Researcher: This site on thioredoxin from Mycobacteriaceae mixes greasy side chains with charged ones and exposed backbone. How can a nanobody cover the former while giving the polar groups partners in place of water?

The target is MTTQDITAERFNETIINNEIVLVDFWASWCGPCRAFAPTFAASSEKHPDVVHAKVDTEAEQQLAAAADIRSIPTLMAFKKGKLVFNQAGALPPAALEELVQKVKEFDIDAAMAEQENGQPE

The starting nanobody is QVQLVESGGGLVQPGGSLRLSCVDSRSSSTYFLSNWYRQAPGKERELVAALINGIGTSYADSVKGRFTISRDNAKNTVYLQMRDLKPEDTAVYYCNLHSSGSSLGDPWGQGTQVTVSS

Folding the sequences together gives this model.
């Protein structure tokens, strides 16, 4: 499984139809985004059961604005449509692998009722 | 601080209609993602409808064409219009919202019971 470039029109469908979706918000002018791309791609090959989506923020400016993307790269993770991870910045390969494992184990029904955030487990 | 209040559920005959409401009592919410889920007894919570504000909507195959999600931004309210209800739709329905400035989605509310029986 390789990464998928998605548009705003496909974003909702992607999240609703797949159990786990990772989203890399990026742009071609962004050096750190280009440096992260191989790490994200390797993860997509290792985890074919996890959708690895890429959103080009220059092409999808309305979606990026709706998602309040203020810096790139930004990585989001969704489980059954619920946003369970949202951080600006790239992850090293080991951290991305840890994220994937934590999302696979996350129980969305037990999400905490913390004021600021829901958190995995 | 986060208070999601689902309402509009009830007992309805097959083929009937209901409109569920989800009100967030916080005063300043612009939402990126607004979702409706349902959970039948003994089953996992499943996503049935999703709306990205200003972008579009999507639905699970089991409800496509019968359920419509919408949002009234002035009232900070998300609706789920359900038509042609079937016994299989019986569940507790939950909304879950994600504000544009928030890093994670909201905690679950108490939900609203929908019961479809003849």
């Amino acid at each position: 499984m390789t990464t998928q470039d998605i548009t705003a029109e496909r974003f909702n469908e992607t999240i609703i139809n797949n159990e786990i979706v990772l989203v890399d918000f990026w742009a071609s002018w962004c050096g750190p985004c280009r440096a992260f791309a191989p790490t994200f791609a390797a993860s997509s090959e290792k985890h074919p059961d996890v959708v690895h989506a890429k959103v080009d923020t220059e092409a999808e400016q309305q979606l990026a604005a709706a998602a309040d993307i203020r810096s790139i790269p930004t990585l989001m993770a969704f489980k059954k449509g619920k946003l369970v991870f949202n951080q600006a910045g790239a992850l090293p390969p080991a951290a991305l692998e840890e994220l994937v494992q934590k999302v696979k184990e996350f129980d969305i029904d037990a999400a905490m009722a913390e004021q600021e955030n829901g958190q995995p487990e | 601080q986060v208070q999601l209040v689902e309402s509009g559920g009830g007992l309805v005959q097959p083929g009937g209609s209901l409109r569920l409401s989800c009100v967030d009592s916080r005063s300043s919410s612009t939402y990126f993602l607004s979702n409706w889920y349902r959970q039948a007894p003994g089953k996992e919570r499943e996503l049935v409808a999703a709306l990205i504000n200003g972008i579009g909507t999507s639905y699970a195959d089991s409800v496509k064409g019968r359920f419509t999600i919408s949002r009234d931004n002035a009232k900070n309210t998300v609706y789920l219009q359900m038509r042609d209800l079937k016994p299989e739709d019986t569940a507790v329905y939950y909304c879950n919202l994600h504000s544009s400035g928030s890093s994670l989605g909201d905690p679950w509310g108490q939900g609203t019971q929908v019961t479809v029986s003849s």

Modeller: All the structures and binding outcomes here are model predictions, and none is measured. Numbering runs sequentially along each chain, not by an antibody scheme. Each round modifies the baseline, the best design so far, and substitutions always refer to the binder.

Researcher: Round one is Asn96Tyr + Ser103Tyr + Leu104Gln + Gly105Trp, in CDR3. Asn96 hydrogen-bonds to target Lys82, Ser103 grazes target Asn86, Leu104 packs against target Val84, and Gly105 pairs backbones with target Leu83.

Modeller: The variant is predicted to bind worse, with no reliable pose. Three large aromatics may crowd a loop that lies close along the target's strand.

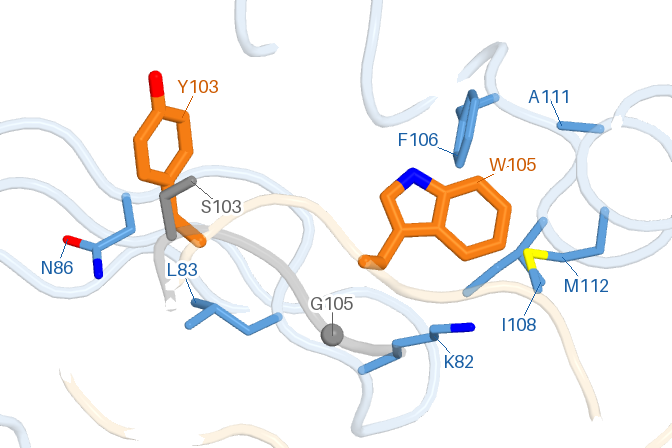
Gly105Trp and Ser103Tyr near target Lys82, Leu83 and Asn86, with old side chains gray, new ones orange and target residues blue. Dashes in these pictures mark polar contacts in a single prediction; some don't hold up in repeat predictions, and the text doesn't count them.

Researcher: What about Gly54Arg + Ser103Leu? The backbone of Gly54, in CDR2, bonds to target Gln62, while Ser103 has little contact.

Modeller: This pair is predicted to bind worse. Leu103 rests on target Asn86, but Arg54 loses the Gln62 bond. The loop may need glycine's flexibility.

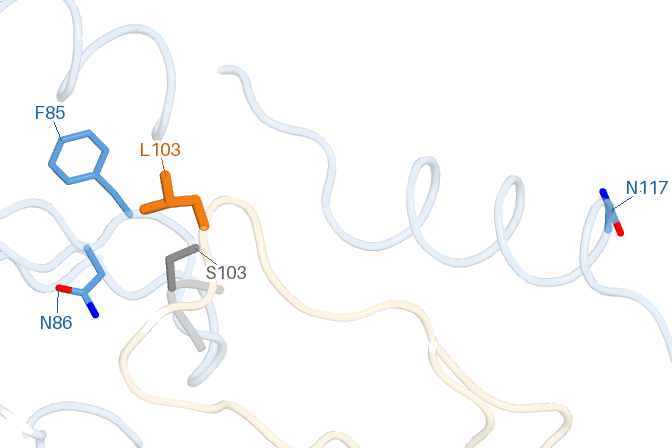
Ser103Leu with target Phe85, Asn86 and Asn117.

Researcher: Next is Phe32Leu + Ile52Phe + Ser103Arg + Leu104Ile. Phe32, in CDR1, sits against target Phe11, Ala66, Ala67 and Met76. Ile52 touches target Phe11 and Asn12, and Leu104 covers target Val84.

Modeller: It is predicted to bind far worse, and no dependable pose emerges. Reshaping both residues that meet target Phe11 plausibly spoils the hydrophobic fit.

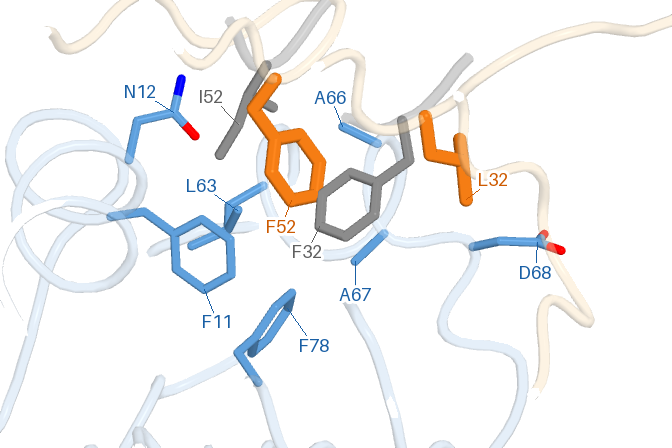
Phe32Leu and Ile52Phe with target Phe11, Asn12, Leu63 and Phe78.

Researcher: And His98Met + Ser100His + Ser102Met + Asp106Trp? His98 lies on target Leu83, Ser102 brushes target Asn86, and Ser100 and Asp106 hydrogen-bond to target Ala66 and Lys82, respectively.

Modeller: That too is predicted to bind far worse, with its placement uncertain. Added bulk may disrupt CDR3's polar contacts, though no single substitution can be blamed.

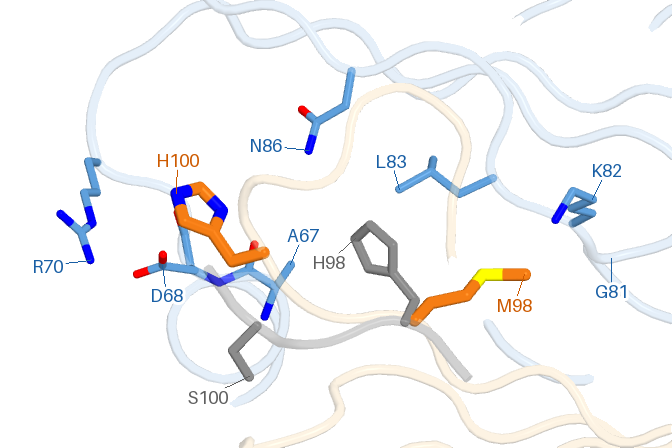
Ser100His and His98Met, laid onto the earlier pose, near target Asp68, Lys82 and Leu83.

Researcher: Ile52Val + Pro107Leu alters the isoleucine on target Phe11 and Asn12, and a proline that hardly reaches target Glu114.

Modeller: The design is predicted to bind worse and has no trustworthy pose. Valine may fall short, or losing proline may loosen CDR3.

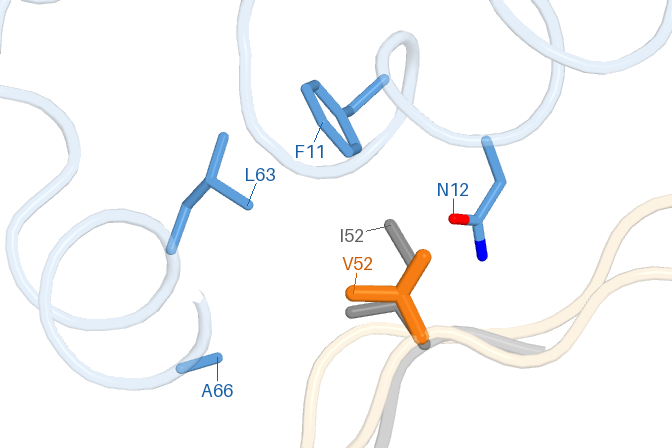
Ile52Val with target Phe11, Asn12, Leu63 and Ala66.

Researcher: What does Asp106Thr do alone? Asp106 bonds to target Lys82 through its backbone.

Modeller: It is predicted to bind about as well, so the baseline stays. Thr106 only skims target Lys82, and binder Gly105 loses its pairing with target Leu83. The acid appears dispensable.

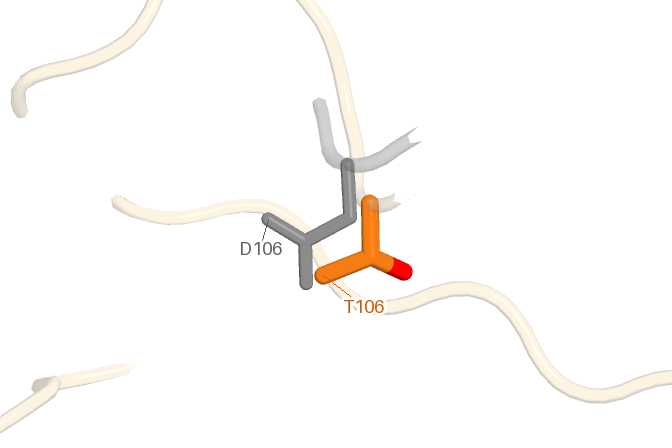
Asp106Thr, with no target residue near enough to draw.

Researcher: Then Leu33Phe + Asp106Asn, where Leu33 packs against target Phe78 and Asp106 has that Lys82 bond?

Modeller: Together they are predicted to bind worse. Asn106 keeps the bond and Phe33 adds target Ile15, but binder Phe32 leaves target Phe11 and the Gly105 pairing goes. The new ring may displace its neighbour.

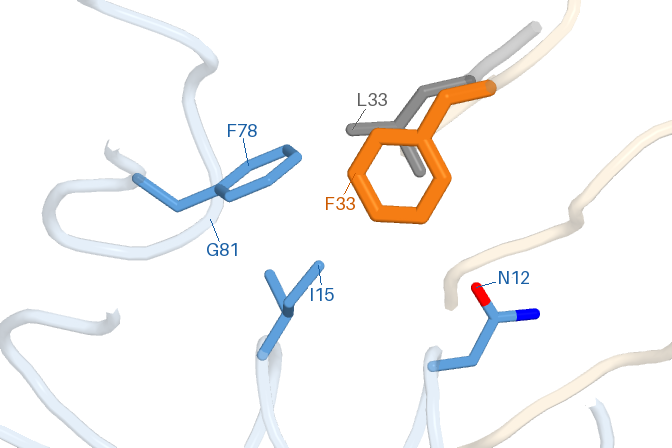
Leu33Phe with target Asn12, Ile15, Phe78 and Gly81.

Researcher: Consider Leu33Met + Asn53Arg + Ser58Gly + His98Asn. Leu33 meets target Phe78, Asn53 grazes target Ala66, Ser58 rests on target Asn12 and Ile16, and His98 on target Leu83.

Modeller: This set is predicted to bind better and becomes the baseline. Asn98 hydrogen-bonds to the backbone of target Gly81 and Leu83, while Met33 reaches both target Ile15 and Phe78. Arg53 and Gly58 touch little, but binder Ala50 now packs on target Ile16. An amide can both donate and accept hydrogen bonds, which suits exposed backbone, though the four substitutions share the credit.

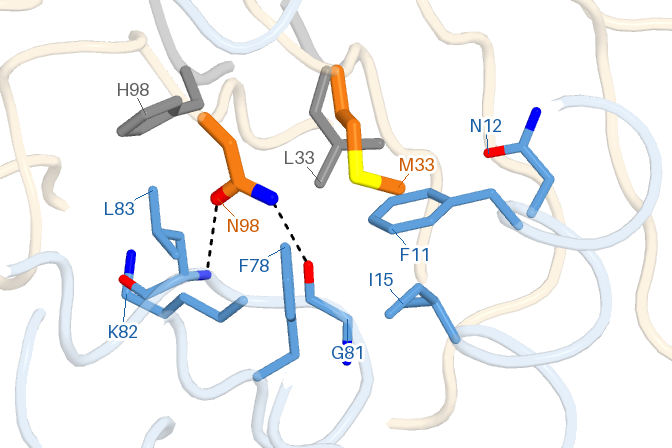
His98Asn and Leu33Met with target Ile15, Phe78, Gly81 and Leu83.

Researcher: How about Phe32Ala + Asn96Gly? Phe32 now contacts target Phe11, Leu63, Ala66, Ala67, Met76 and Phe78, and Asn96 bonds to target Lys82.

Modeller: The result is predicted to bind far worse. Ala32 retains only target Ala66, and Gly96 has no lasting contact. That probably leaves a hydrophobic hollow unfilled, on top of the lost hydrogen bond.

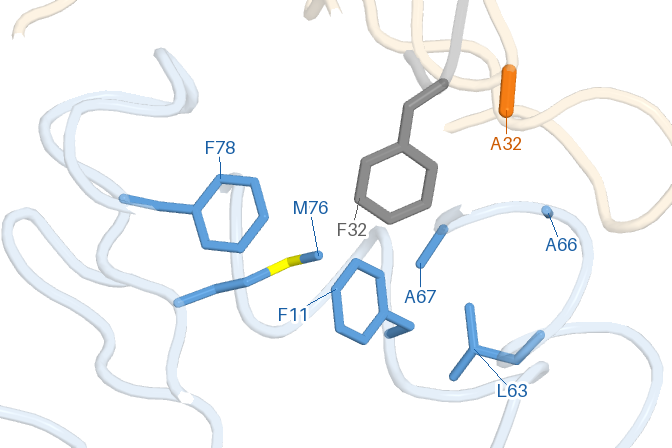
Phe32Ala with target Phe11, Leu63, Ala66, Met76 and Phe78.

Researcher: Next comes Ala50Trp + Arg53Pro + Tyr59Asp + Asn98Trp. Ala50 and, faintly, Tyr59 touch target Ile16. Arg53 brushes target Ala66, and Asn98 holds the target's backbone.

Modeller: It is predicted to bind far worse, without a credible pose. Tryptophan cannot reproduce the amide's bonding, and either new ring could clash.

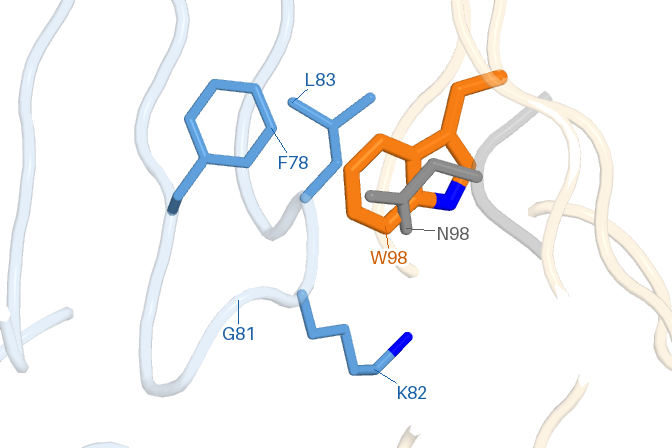
Asn98Trp with target Phe78, Gly81, Lys82 and Leu83.

Researcher: What of Gly56Asn? This CDR2 glycine has a backbone hydrogen bond to target Asn12.

Modeller: The variant is predicted to bind better, making it the new baseline. Asn56 keeps that bond and adds side-chain bonds to target Asn12 and the backbone of target Ala8. These likely explain the gain, even though binder Met33 slips off target Ile15.

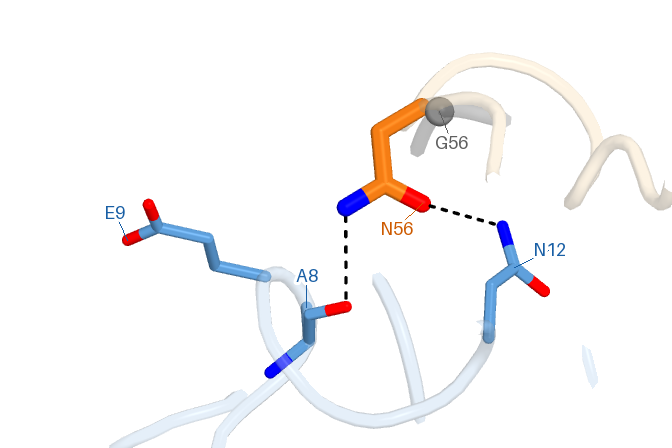
Gly56Asn with target Ala8, Glu9 and Asn12.

Researcher: Leu51Val + Pro107Gly changes residues that scarcely touch target Asn12 and Met112, respectively.

Modeller: They are predicted to bind worse. Both positions stay peripheral, but binder Arg45 loses its salt bridge to target Asp109, binder Asn35 its bond to target Gly81, and binder Phe32 its contact with target Phe11. The old residues may support the binder's shape.

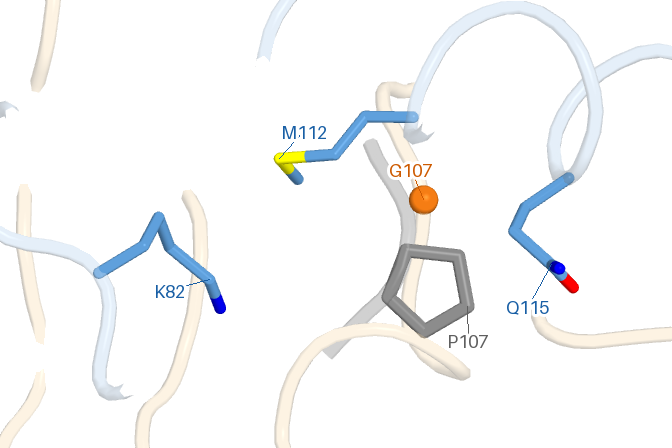
Pro107Gly with target Lys82, Met112 and Gln115.

Researcher: And Gly54Ala? In this baseline, Gly54 only brushes target Gln62.

Modeller: With that one methyl, the design is predicted to bind far worse. Ala54 makes no stable contact, and binder Asn56 loses a bond to target Asn12. Considering the earlier arginine too, I infer that this turn needs a backbone shape that glycine adopts most easily.

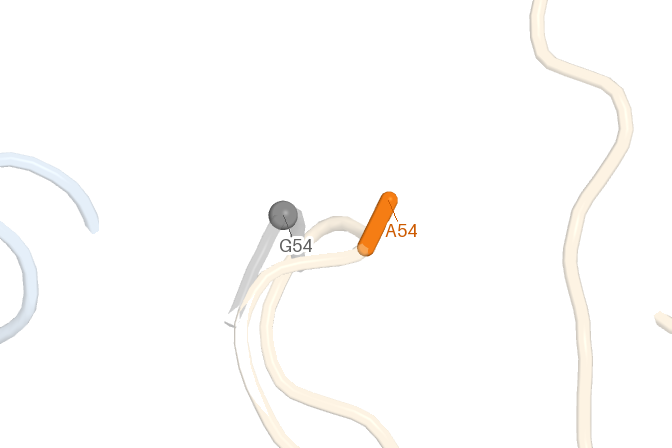
Gly54Ala, with no target residue within drawing range.

Researcher: Take Arg53Trp + Asn98His. Arg53 now bonds to the backbone of target Ala66, and Asn98 to that of target Gly81 and Leu83.

Modeller: This pair is predicted to bind far worse, and its pose is unresolved. Both sets of bonds are probably lost. The starting design docks with histidine there, so the tryptophan may well contribute.

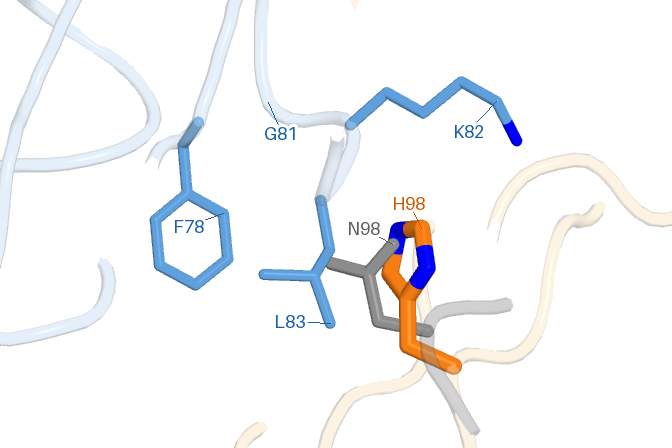
Asn98His with target Phe78, Gly81, Lys82 and Leu83.

Researcher: What about Tyr59Ile + Leu104Phe? Tyr59 skims target Ile16, and Leu104 packs against target Val84.

Modeller: It is predicted to bind far worse. Yet Phe104 pairs backbones with target Val84 and packs on target Lys102 and Phe106, while Ile59 stays marginal. These contacts don't explain the drop.

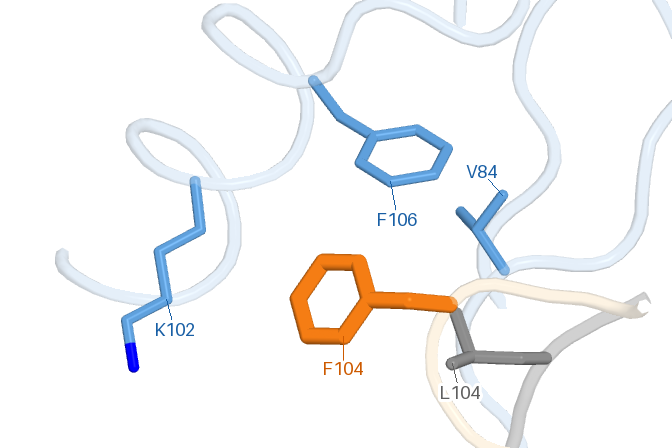
Leu104Phe with target Val84, Lys102 and Phe106, the old binder laid onto the new pose.

Researcher: Now Ser100Thr + Asp106Asn. Ser100 bonds to the backbone of target Ala66, and Asp106's backbone to target Lys82.

Modeller: These are predicted to bind better, and both enter the baseline. Thr100 packs on target Ala67 and Asp68, and its backbone bonds to target Asn86. Asn106 preserves the Lys82 bond. Threonine's methyl may improve the fit, but neither substitution appears alone.

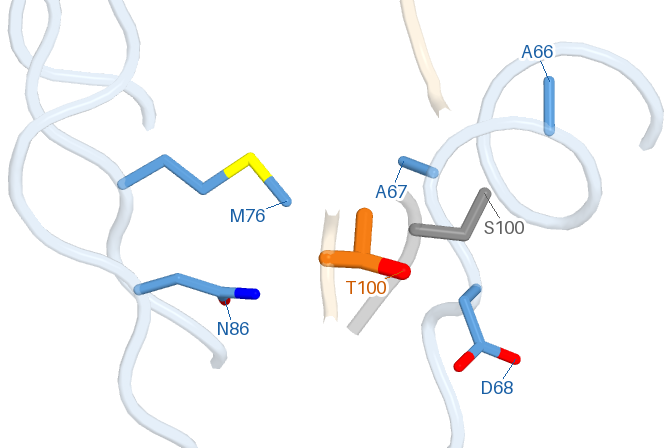
Ser100Thr with target Ala66, Ala67, Asp68 and Asn86.

Researcher: How does Ile52Phe + Gly58Ala fare? Ile52 contacts target Phe11, Asn12 and Leu63, while Gly58 lies lightly against target Asn12 and Ile16.

Modeller: The combination is predicted to bind far worse. Ala58 meets target Asn12 and Glu13. Phe52 spreads over target Phe11, Leu63, Ala66 and Ala67, and binder Phe32 loses most of those partners. The rings seem to compete for one space.

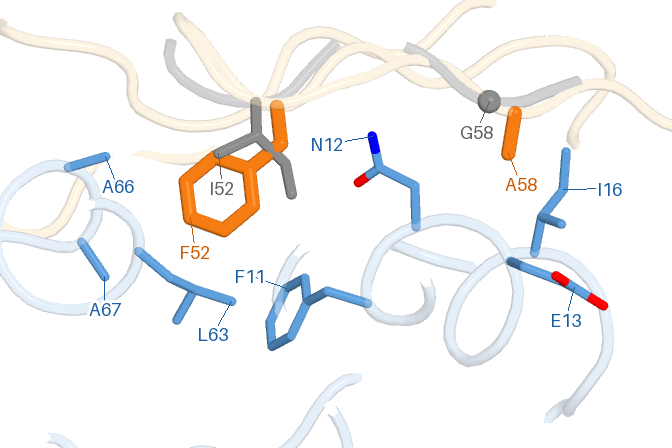
Ile52Phe and Gly58Ala with target Phe11, Asn12, Glu13, Leu63 and Ala66.

Researcher: And Phe32Trp, at the ring nestled among target Phe11, Leu63, Met76 and Phe78?

Modeller: It is predicted to bind much the same, so phenylalanine stays. Trp32 keeps most contacts but loses target Leu63. The hollow apparently accepts a larger aromatic without rewarding it.

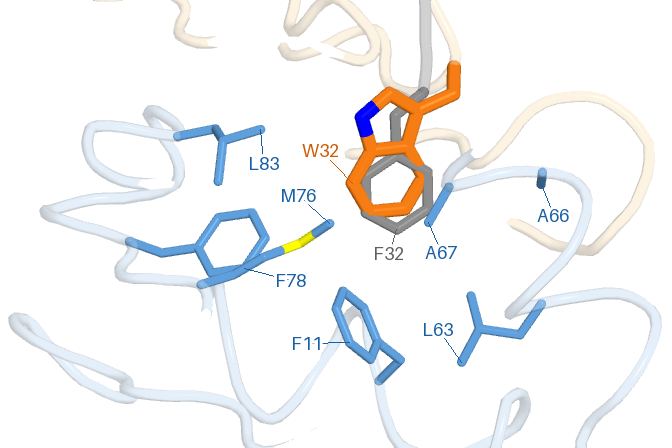
Phe32Trp with target Phe11, Leu63, Met76 and Phe78.

Researcher: Which design is best overall?

Modeller: The one carrying Leu33Met + Asn53Arg + Gly56Asn + Ser58Gly + His98Asn + Ser100Thr + Asp106Asn. It is predicted to bind far better than the start, with a confidently modelled interface.

Its sequence is QVQLVESGGGLVQPGGSLRLSCVDSRSSSTYFMSNWYRQAPGKERELVAALIRGINTGYADSVKGRFTISRDNAKNTVYLQMRDLKPEDTAVYYCNLNSTGSSLGNPWGQGTQVTVSS

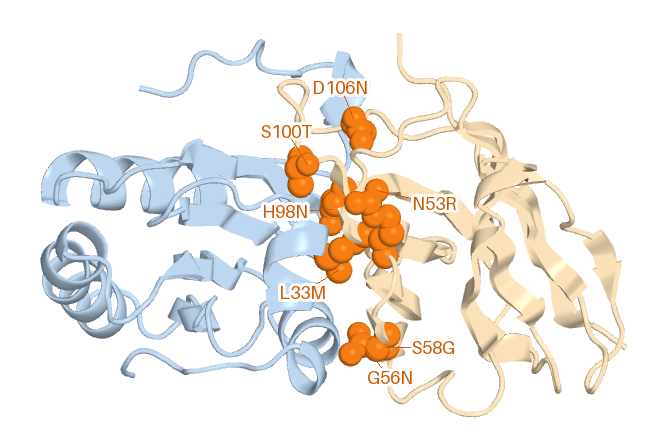
The final complex, with the target pale blue, the binder pale orange and side chains that differ from the start as orange spheres.

Researcher: So what does this target want from a binder?

Modeller: The predictions favor an aromatic at binder position 32, filling the hollow around target Phe11, Met76 and Phe78, with isoleucine beside it at 52. Around that core they favor compact polar side chains: binder Asn56 for target Ala8 and Asn12, binder Asn96 and Asn98 for target Gly81 to Leu83, and binder Thr100 near target Ala67. Binder Leu104 covers target Val84. The framework takes part too, with binder Glu44 and Arg45 forming salt bridges to target Lys80 and Asp109, and binder Leu47 packing on target Ile15 and Ile16.

The predictions argue against any side chain at binder position 54 and, less firmly because those substitutions come in groups, against shrinking Phe32, crowding it with a second ring, replacing Pro107 or loading CDR3 with bulky residues.